An arginine on a helix of the core-binding domain of Escherichia coli tyrosine recombinase XerC is this site's most distinctive residue, offering a binder positive charge, hydrogen-bond donors and a long stem to lean on.

Target sequence: TDLHTDVERYLRYLSVERQLSPITLLNYQRQLEAIIHFASENGLQSWQQCDVTMVRNFAVRSRRKGLGAASLALRLSALRSFFDWLV

Starting nanobody (VHH): DVQLVESGGGLVQAGGSLRLSCAASGFTLGGHSTYWGRQAPGKGREWVSGIIKLIGLLAYASSVKGRFTISRDNAKNTLYLQMNNLKPEDTALYYCAKPSSDPYTDLDYWGQGTQVTVSS

Computed backbone of the complex, before any changes:
Amino acid sequence: TDLHTDVERYLRYLSVERQLSPITLLNYQRQLEAIIHFASENGLQSWQQCDVTMVRNFAVRSRRKGLGAASLALRLSALRSFFDWLV
Amino acid sequence: DVQLVESGGGLVQAGGSLRLSCAASGFTLGGHSTYWGRQAPGKGREWVSGIIKLIGLLAYASSVKGRFTISRDNAKNTLYLQMNNLKPEDTALYYCAKPSSDPYTDLDYWGQGTQVTVSS
């Protein structure tokens, strides 16, 4: 709910105001949907409830599930940009 | 199982039109991002057009913008690509694709593709 709403607002911002390429938007959407899934499994209702321990656990789990180092770096970069924007 | 089956390709004269279809099964098109790509002989894959689900954006590569139109019919669970004013450089195997729903992979599901050949 609120998790998806913030992500939708962010992607619209990237599309309309930053005019990022469609491929970049798709990549950001993929990364953000993955963390929404993880946050929802942990009972989060808003991004204010997301702490550094949860992000670290998500990164560790992504790596253990086989996500490559380059893909993980892109995922963390997308997450950092999103959280910076939420402030 | 996720399955994507493309159809509608063929041989067409330059300046002509074709409409490609991608029949999806194992998932609902309306709930997922999907896209068309193409691969010309001896060349790498090129992203052509896509639907960015979360914001409802229909997006196009610059090489096809204004000539190609992506659409979908949720009742038929089918993705379409209307291709107008075709050029010889549009000759390629066209495929539809869907990102995996698994949050821990960056793999995509792909169809087998449908061949489009544009003669001069």
């Amino acid at each position: 709910t609120d998790l998806h709403t913030d992500v939708e607002r962010y992607l619209r911002y990237l599309s309309v105001e930053r005019q990022l390429s469609p491929i970049t938007l798709l990549n950001y959407q993929r990364q953000l949907e993955a963390i929404i899934h993880f946050a929802s499994e942990n009972g989060l209702q808003s991004w204010q409830q997301c702490d550094v321990t949860m992000v670290r656990n998500f990164a560790v789990r992504s790596r253990r599930k086989g996500l490559g180092a380059a893909s993980l770096a892109l995922r963390l970069s997308a997450l950092r940009s999103f959280f910076d924007w939420l402030v | 199982d996720v399955q994507l089956v493309e159809s509608g390709g063929g041989l067409v004269q330059a300046g002509g039109s074709l409409r490609l279809s991608c029949a999806a099964s194992g998932f609902t098109l309306g709930g997922h991002s999907t896209y068309w790509g193409r691969q010309a002989p001896g060349k790498g894959r090129e992203w052509v057009s896509g639907i960015i689900k979360l914001i409802g954006l229909l997006a196009y590569a610059s090489s096809v913008k204004g000539r190609f139109t992506i659409s979908r019919d949720n009742a038929k669970n089918t993705l379409y690509l209307q291709m107008n004013n075709l050029k010889p450089e549009d000759t390629a195997l066209y495929y539809c694709a869907k990102p995996s729903s698994d949050p821990y992979t960056d793999l995509d599901y792909w169809g087998q593709g449908t061949q489009v050949t544009v003669s001069s």

That arginine is the target's Arg30; numbering runs sequentially along each chain, not by an antibody scheme. All structures and binding outcomes here are computed, not measured.

## Round 1

Problem: How does L54S/Y104E, in the binding loops CDR2 and CDR3, affect the starting design?

Solution: Computed binding drops steeply, and the pair is discarded. Binder Leu54 originally rests against target Leu11, Gln29 and Glu33, and binder Tyr104 against target Phe58, Arg61, Ser62 and Lys65. The mutant cannot be placed reliably, perhaps because both loops lose nonpolar surface.

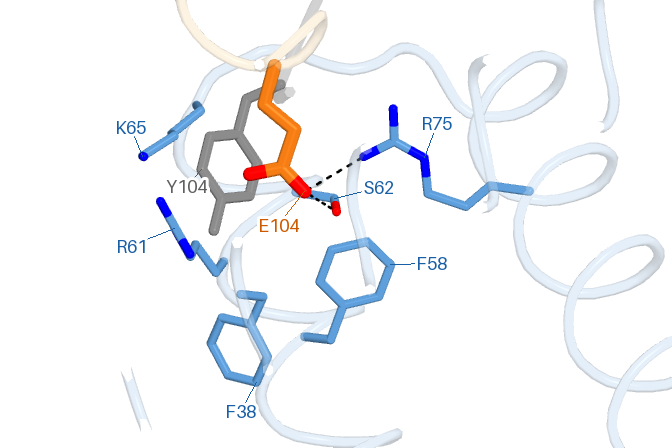
Y104E is shown with the old side chain gray, the new one orange, and target residues including Phe58, Arg61 and Lys65 blue. Only one of the repeated predictions is pictured each time, with dashes for its possible hydrogen bonds; the text follows the consensus of the predictions, so the two can differ.

## Round 2

Problem: What does K53N/G56R/L107K do to the same two loops?

Solution: It is predicted to strengthen binding and becomes the working design. Binder Lys107 makes a backbone hydrogen bond with target Arg30, which leucine only grazes. Binder position 53 still hardly meets the target, while the new Arg56 approaches a like charge, target Arg12. The added bond may help, but no mutation is tested alone.

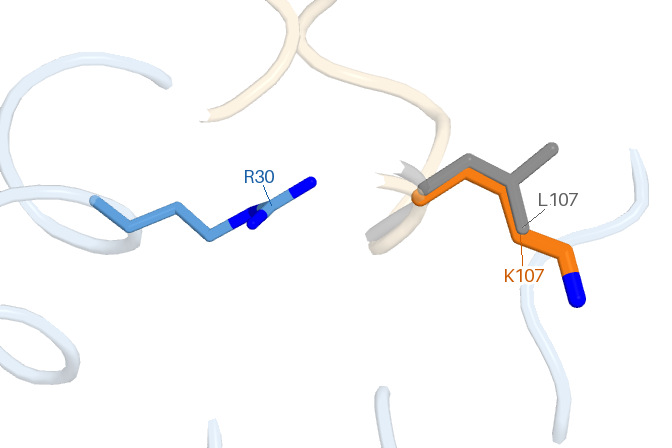
L107K appears beside target Arg30.

## Round 3

Problem: What follows from I55E in CDR2?

Solution: It is expected to hurt badly, so isoleucine stays. Binder Ile55 lies against target Glu8, Leu11 and Arg12, whereas the mutant has no trustworthy placement. A carboxylate probably suits neither the nonpolar leucine nor the nearby glutamate.

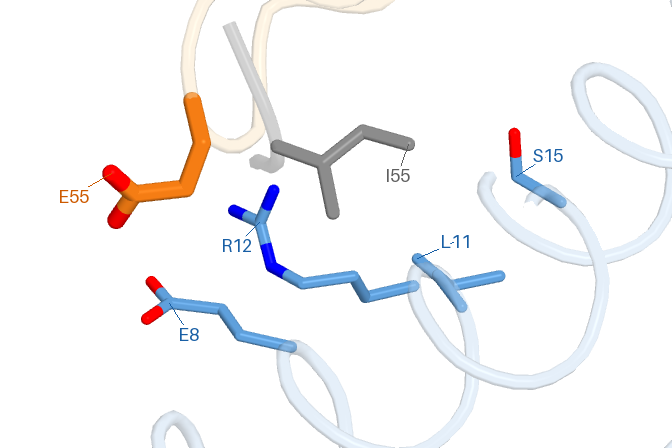
I55E is drawn with target Glu8, Leu11, Arg12 and Ser15.

## Round 4

Problem: L54R/S100W enlarges side chains in CDR2 and CDR3. What results?

Solution: Computed binding is about level, and the pair is not adopted. Binder Arg54 keeps leucine's contacts, presumably through its long stem, and adds a salt bridge to target Glu33 and a hydrogen bond to target His4. Binder Trp100 meets target Arg30, Gln31 and Arg75, where serine contributes little. Losses elsewhere, including binder Tyr104's contact with target Phe58, may cancel these gains.

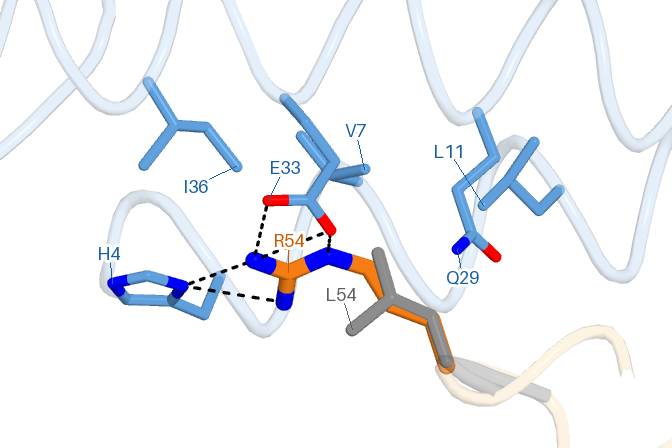
L54R is shown with target residues including His4, Leu11 and Glu33.

## Round 5

Problem: How does L54K/R56N/D106Q, spanning CDR2 and CDR3, fare?

Solution: The set is predicted to be harmful and is dropped. Binder Lys54 forms a salt bridge with target Glu33, and binder Asn56 removes the like charge near target Arg12. However, binder Gln106 trades aspartate's hydrogen bond to target Ser71 for one to target Gln31, and its neighbours lose contacts with target Arg30, His37 and Arg61. A disturbed CDR3 may outweigh the improved charges.

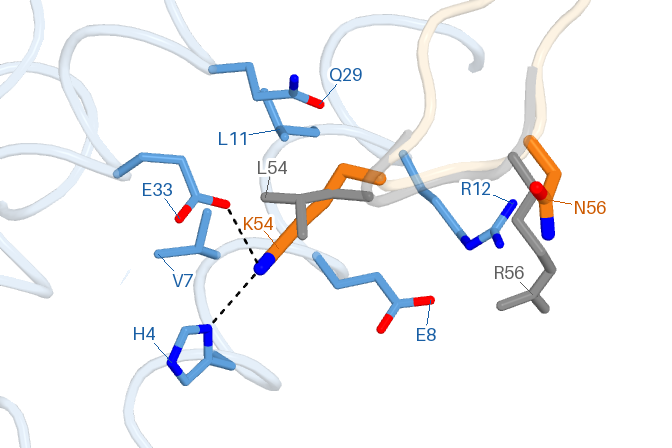
L54K/R56N appears with target residues including His4, Arg12 and Glu33.

## Round 6

Problem: What is the effect of I52S in CDR2?

Solution: Computed binding goes down, so Ile52 remains. This binder residue covers target Pro22, Leu25 and Leu26; serine instead hydrogen-bonds to target Gln29. Binder Leu54 also loses its contact with target Leu11 and its backbone bond to target Gln29. New polar contacts apparently cannot repay the lost packing.

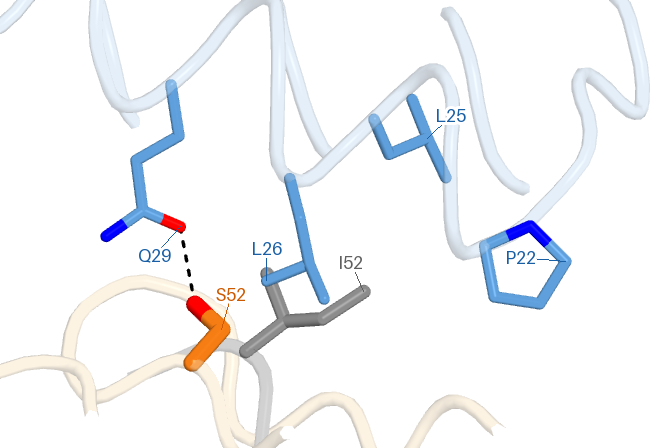
I52S is drawn with target Pro22, Leu25, Leu26 and Gln29.

## Round 7

Problem: What happens with S33V/L54N, in CDR1 and CDR2?

Solution: The pair is predicted to weaken binding greatly and is rejected. No dependable complex emerges. Valine lacks the hydroxyl of binder Ser33, which hydrogen-bonds to target Gln29, and asparagine is a polar substitute for leucine beside target Leu11. Either could be responsible.

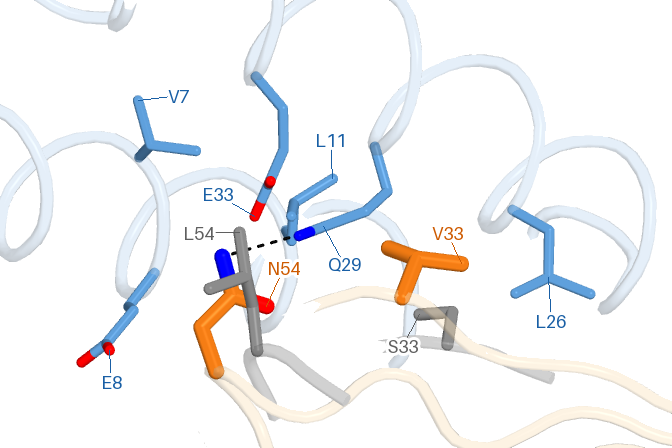
S33V/L54N is shown with target residues including Leu11, Leu26 and Gln29.

## Round 8

Problem: How does I52Y/P103N/Y104H, across CDR2 and CDR3, compare?

Solution: Computed binding falls far, leaving the working design unchanged. Binder Pro103 normally sits against target Ala34 and His37, with a backbone hydrogen bond to target Arg75. Losing its rigidity, shrinking binder Tyr104 or enlarging binder Ile52 could each matter, but the modelled complex is too uncertain to say.

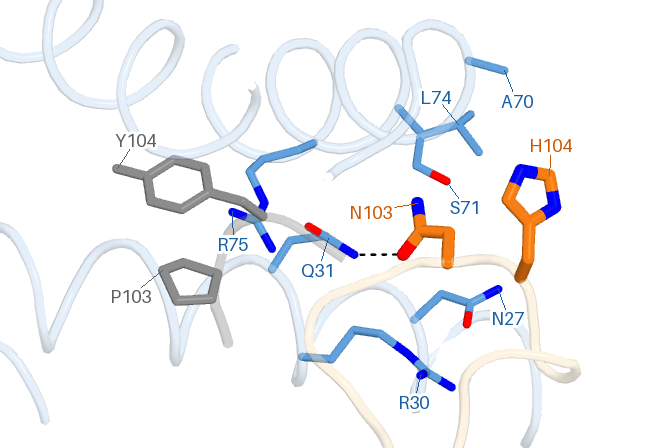
P103N/Y104H is shown with the old binder laid onto the new pose, near target residues including Arg30, Ser71 and Arg75.

## Round 9

Problem: What does L54I/L57K do within CDR2?

Solution: It is expected to help slightly, and both mutations carry forward. Binder Ile54 keeps leucine's contacts and also reaches target Glu8. Binder Lys57 hydrogen-bonds to target Ser15, which leucine merely brushes. Either gain may contribute, although binder Ile52 slips off target Pro22.

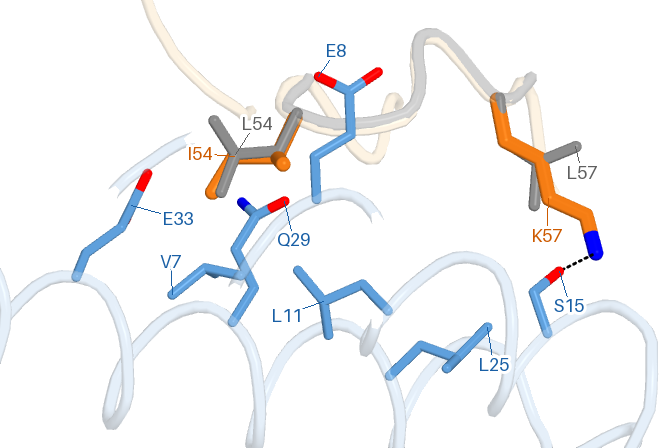
L54I/L57K appears with target residues including Glu8, Leu11 and Ser15.

## Round 10

Problem: T105S removes a methyl group in CDR3. What is the result?

Solution: Computed binding goes up, and serine joins the working design. Binder Thr105 only skims target Arg30 and Leu67, whereas serine gains a backbone hydrogen bond with that arginine. The smaller side chain may let the loop settle more comfortably.

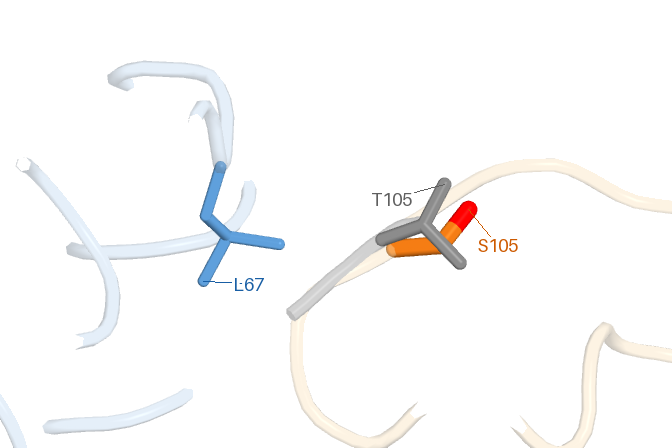
T105S is drawn beside target Leu67.

## Round 11

Problem: What comes of I55N/P103D/Y104D, in CDR2 and CDR3?

Solution: The trio is predicted to be very harmful and is set aside. It replaces binder side chains resting on target Leu11, Ala34 and Phe58 with short polar ones, and no convincing binding position remains. Lost nonpolar contact is a likely cause.

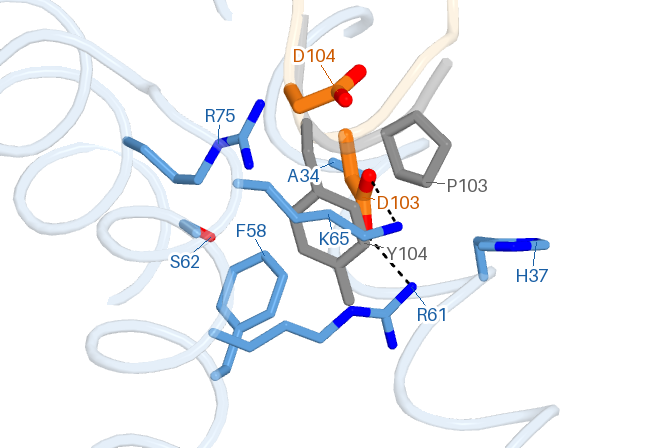
P103D/Y104D is shown with target residues including Ala34, His37 and Phe58.

## Round 12

Problem: How does N53V in CDR2 fare?

Solution: Computed binding dips slightly, so asparagine is kept. Binder Val53 gains a backbone hydrogen bond with target Gln29, which asparagine scarcely reaches. The contacts do not explain the decline.

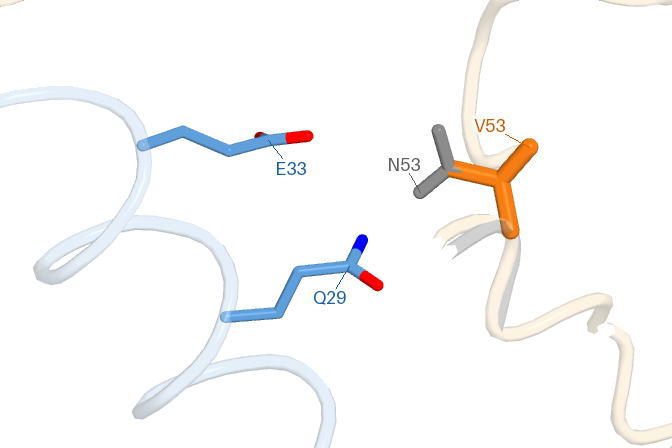
N53V appears with target Gln29 and Glu33.

## Round 13

Problem: What does K57D/Y104M/D108Y do across CDR2 and CDR3?

Solution: It is expected to hurt and is not retained. Binder Asp57 loses the hydrogen bond to target Ser15, and binder Tyr108 the salt bridge to target Arg30. Binder Met104 still touches target Phe58 but takes over the neighbouring proline's contacts with target Ala34 and Arg75. The lost polar links or a shifted loop could account for the result.

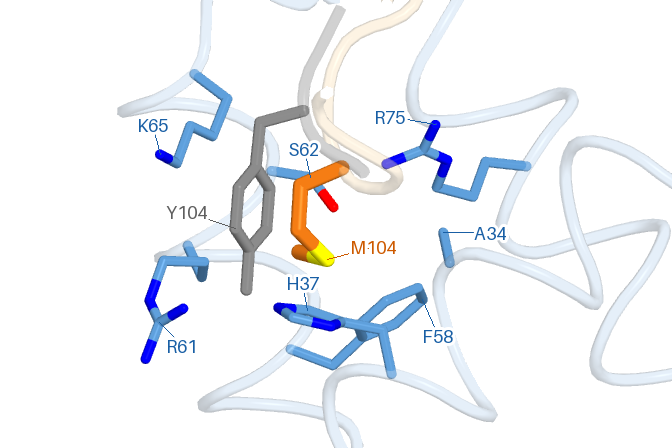
Y104M is drawn with target residues including Ala34, Phe58 and Arg75.

## Round 14

Problem: N53G/I54L/S105T adds a CDR2 glycine and restores two starting residues. What follows?

Solution: A large fall in computed binding leaves the working design as it is. Binder Leu54 lacks isoleucine's contacts with target Glu8 and Glu33, and binder Trp47 leaves target Pro22, though binder Thr105 keeps the backbone bond to target Arg30. Binder Gly53 gains a backbone bond to target Gln29, but its flexibility may compound the reversions.

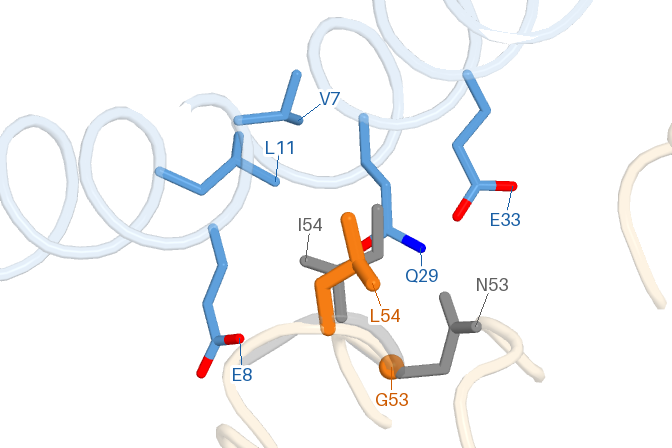
N53G/I54L is shown with target residues including Glu8, Gln29 and Glu33.

## Round 15

Problem: What is the effect of I52F/N53V in CDR2?

Solution: It is predicted to weaken binding sharply and is discarded. Binder Phe52 touches target Pro22 as well as Leu25 and Leu26, but binder Trp47 loses target Leu26, and binder Ile54 its backbone bond to target Gln29. Since N53V alone costs little, crowding by the ring is the likelier cause.

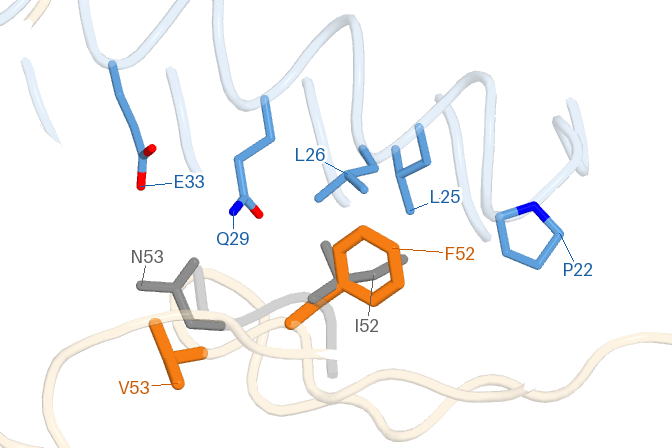
I52F/N53V appears with target residues including Pro22, Leu26 and Gln29.

## What the target wants

The best design carries K53N/L54I/G56R/L57K/T105S/L107K. Its predicted binding is far better than the start's, with moderate confidence in the modelled interface.

Best sequence: DVQLVESGGGLVQAGGSLRLSCAASGFTLGGHSTYWGRQAPGKGREWVSGIINIIRKLAYASSVKGRFTISRDNAKNTLYLQMNNLKPEDTALYYCAKPSSDPYSDKDYWGQGTQVTVSS

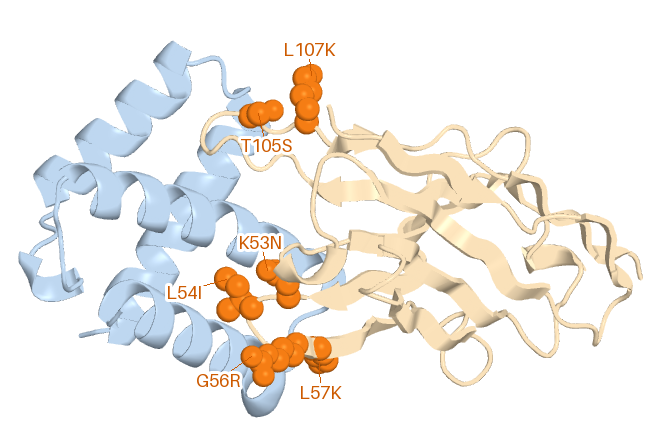
The whole complex shows the target in pale blue, the binder in pale orange, and side chains that differ from the start as orange spheres.

The predictions favor medium-sized aliphatic side chains in CDR2: binder Ile52 on target Leu25 and Leu26, and binder Ile54 and Ile55 around target Leu11. The binder's framework Trp47 covers target Pro22, Ile23 and Leu26. In CDR3, they favor keeping rigid Pro103 against target Ala34 and His37, and aromatic Tyr104 against target Phe58.

Around this packing, the preferred design has hydrogen bonds from binder Ser33, Lys57 and Asp106 to target Gln29, Ser15 and Ser71, respectively. Target Arg30 pairs with the binder's acidic Asp108 and makes backbone hydrogen bonds with binder Lys107 and the small Ser105.

The predictions disfavor serine at binder position 52, probably aromatic rings there too, and glutamate at 55. Short polar residues at 54 or 103 and acids at 104 also fare poorly, though only tested alongside other mutations. An extra hydrogen bond or salt bridge is not expected to help when it costs established packing.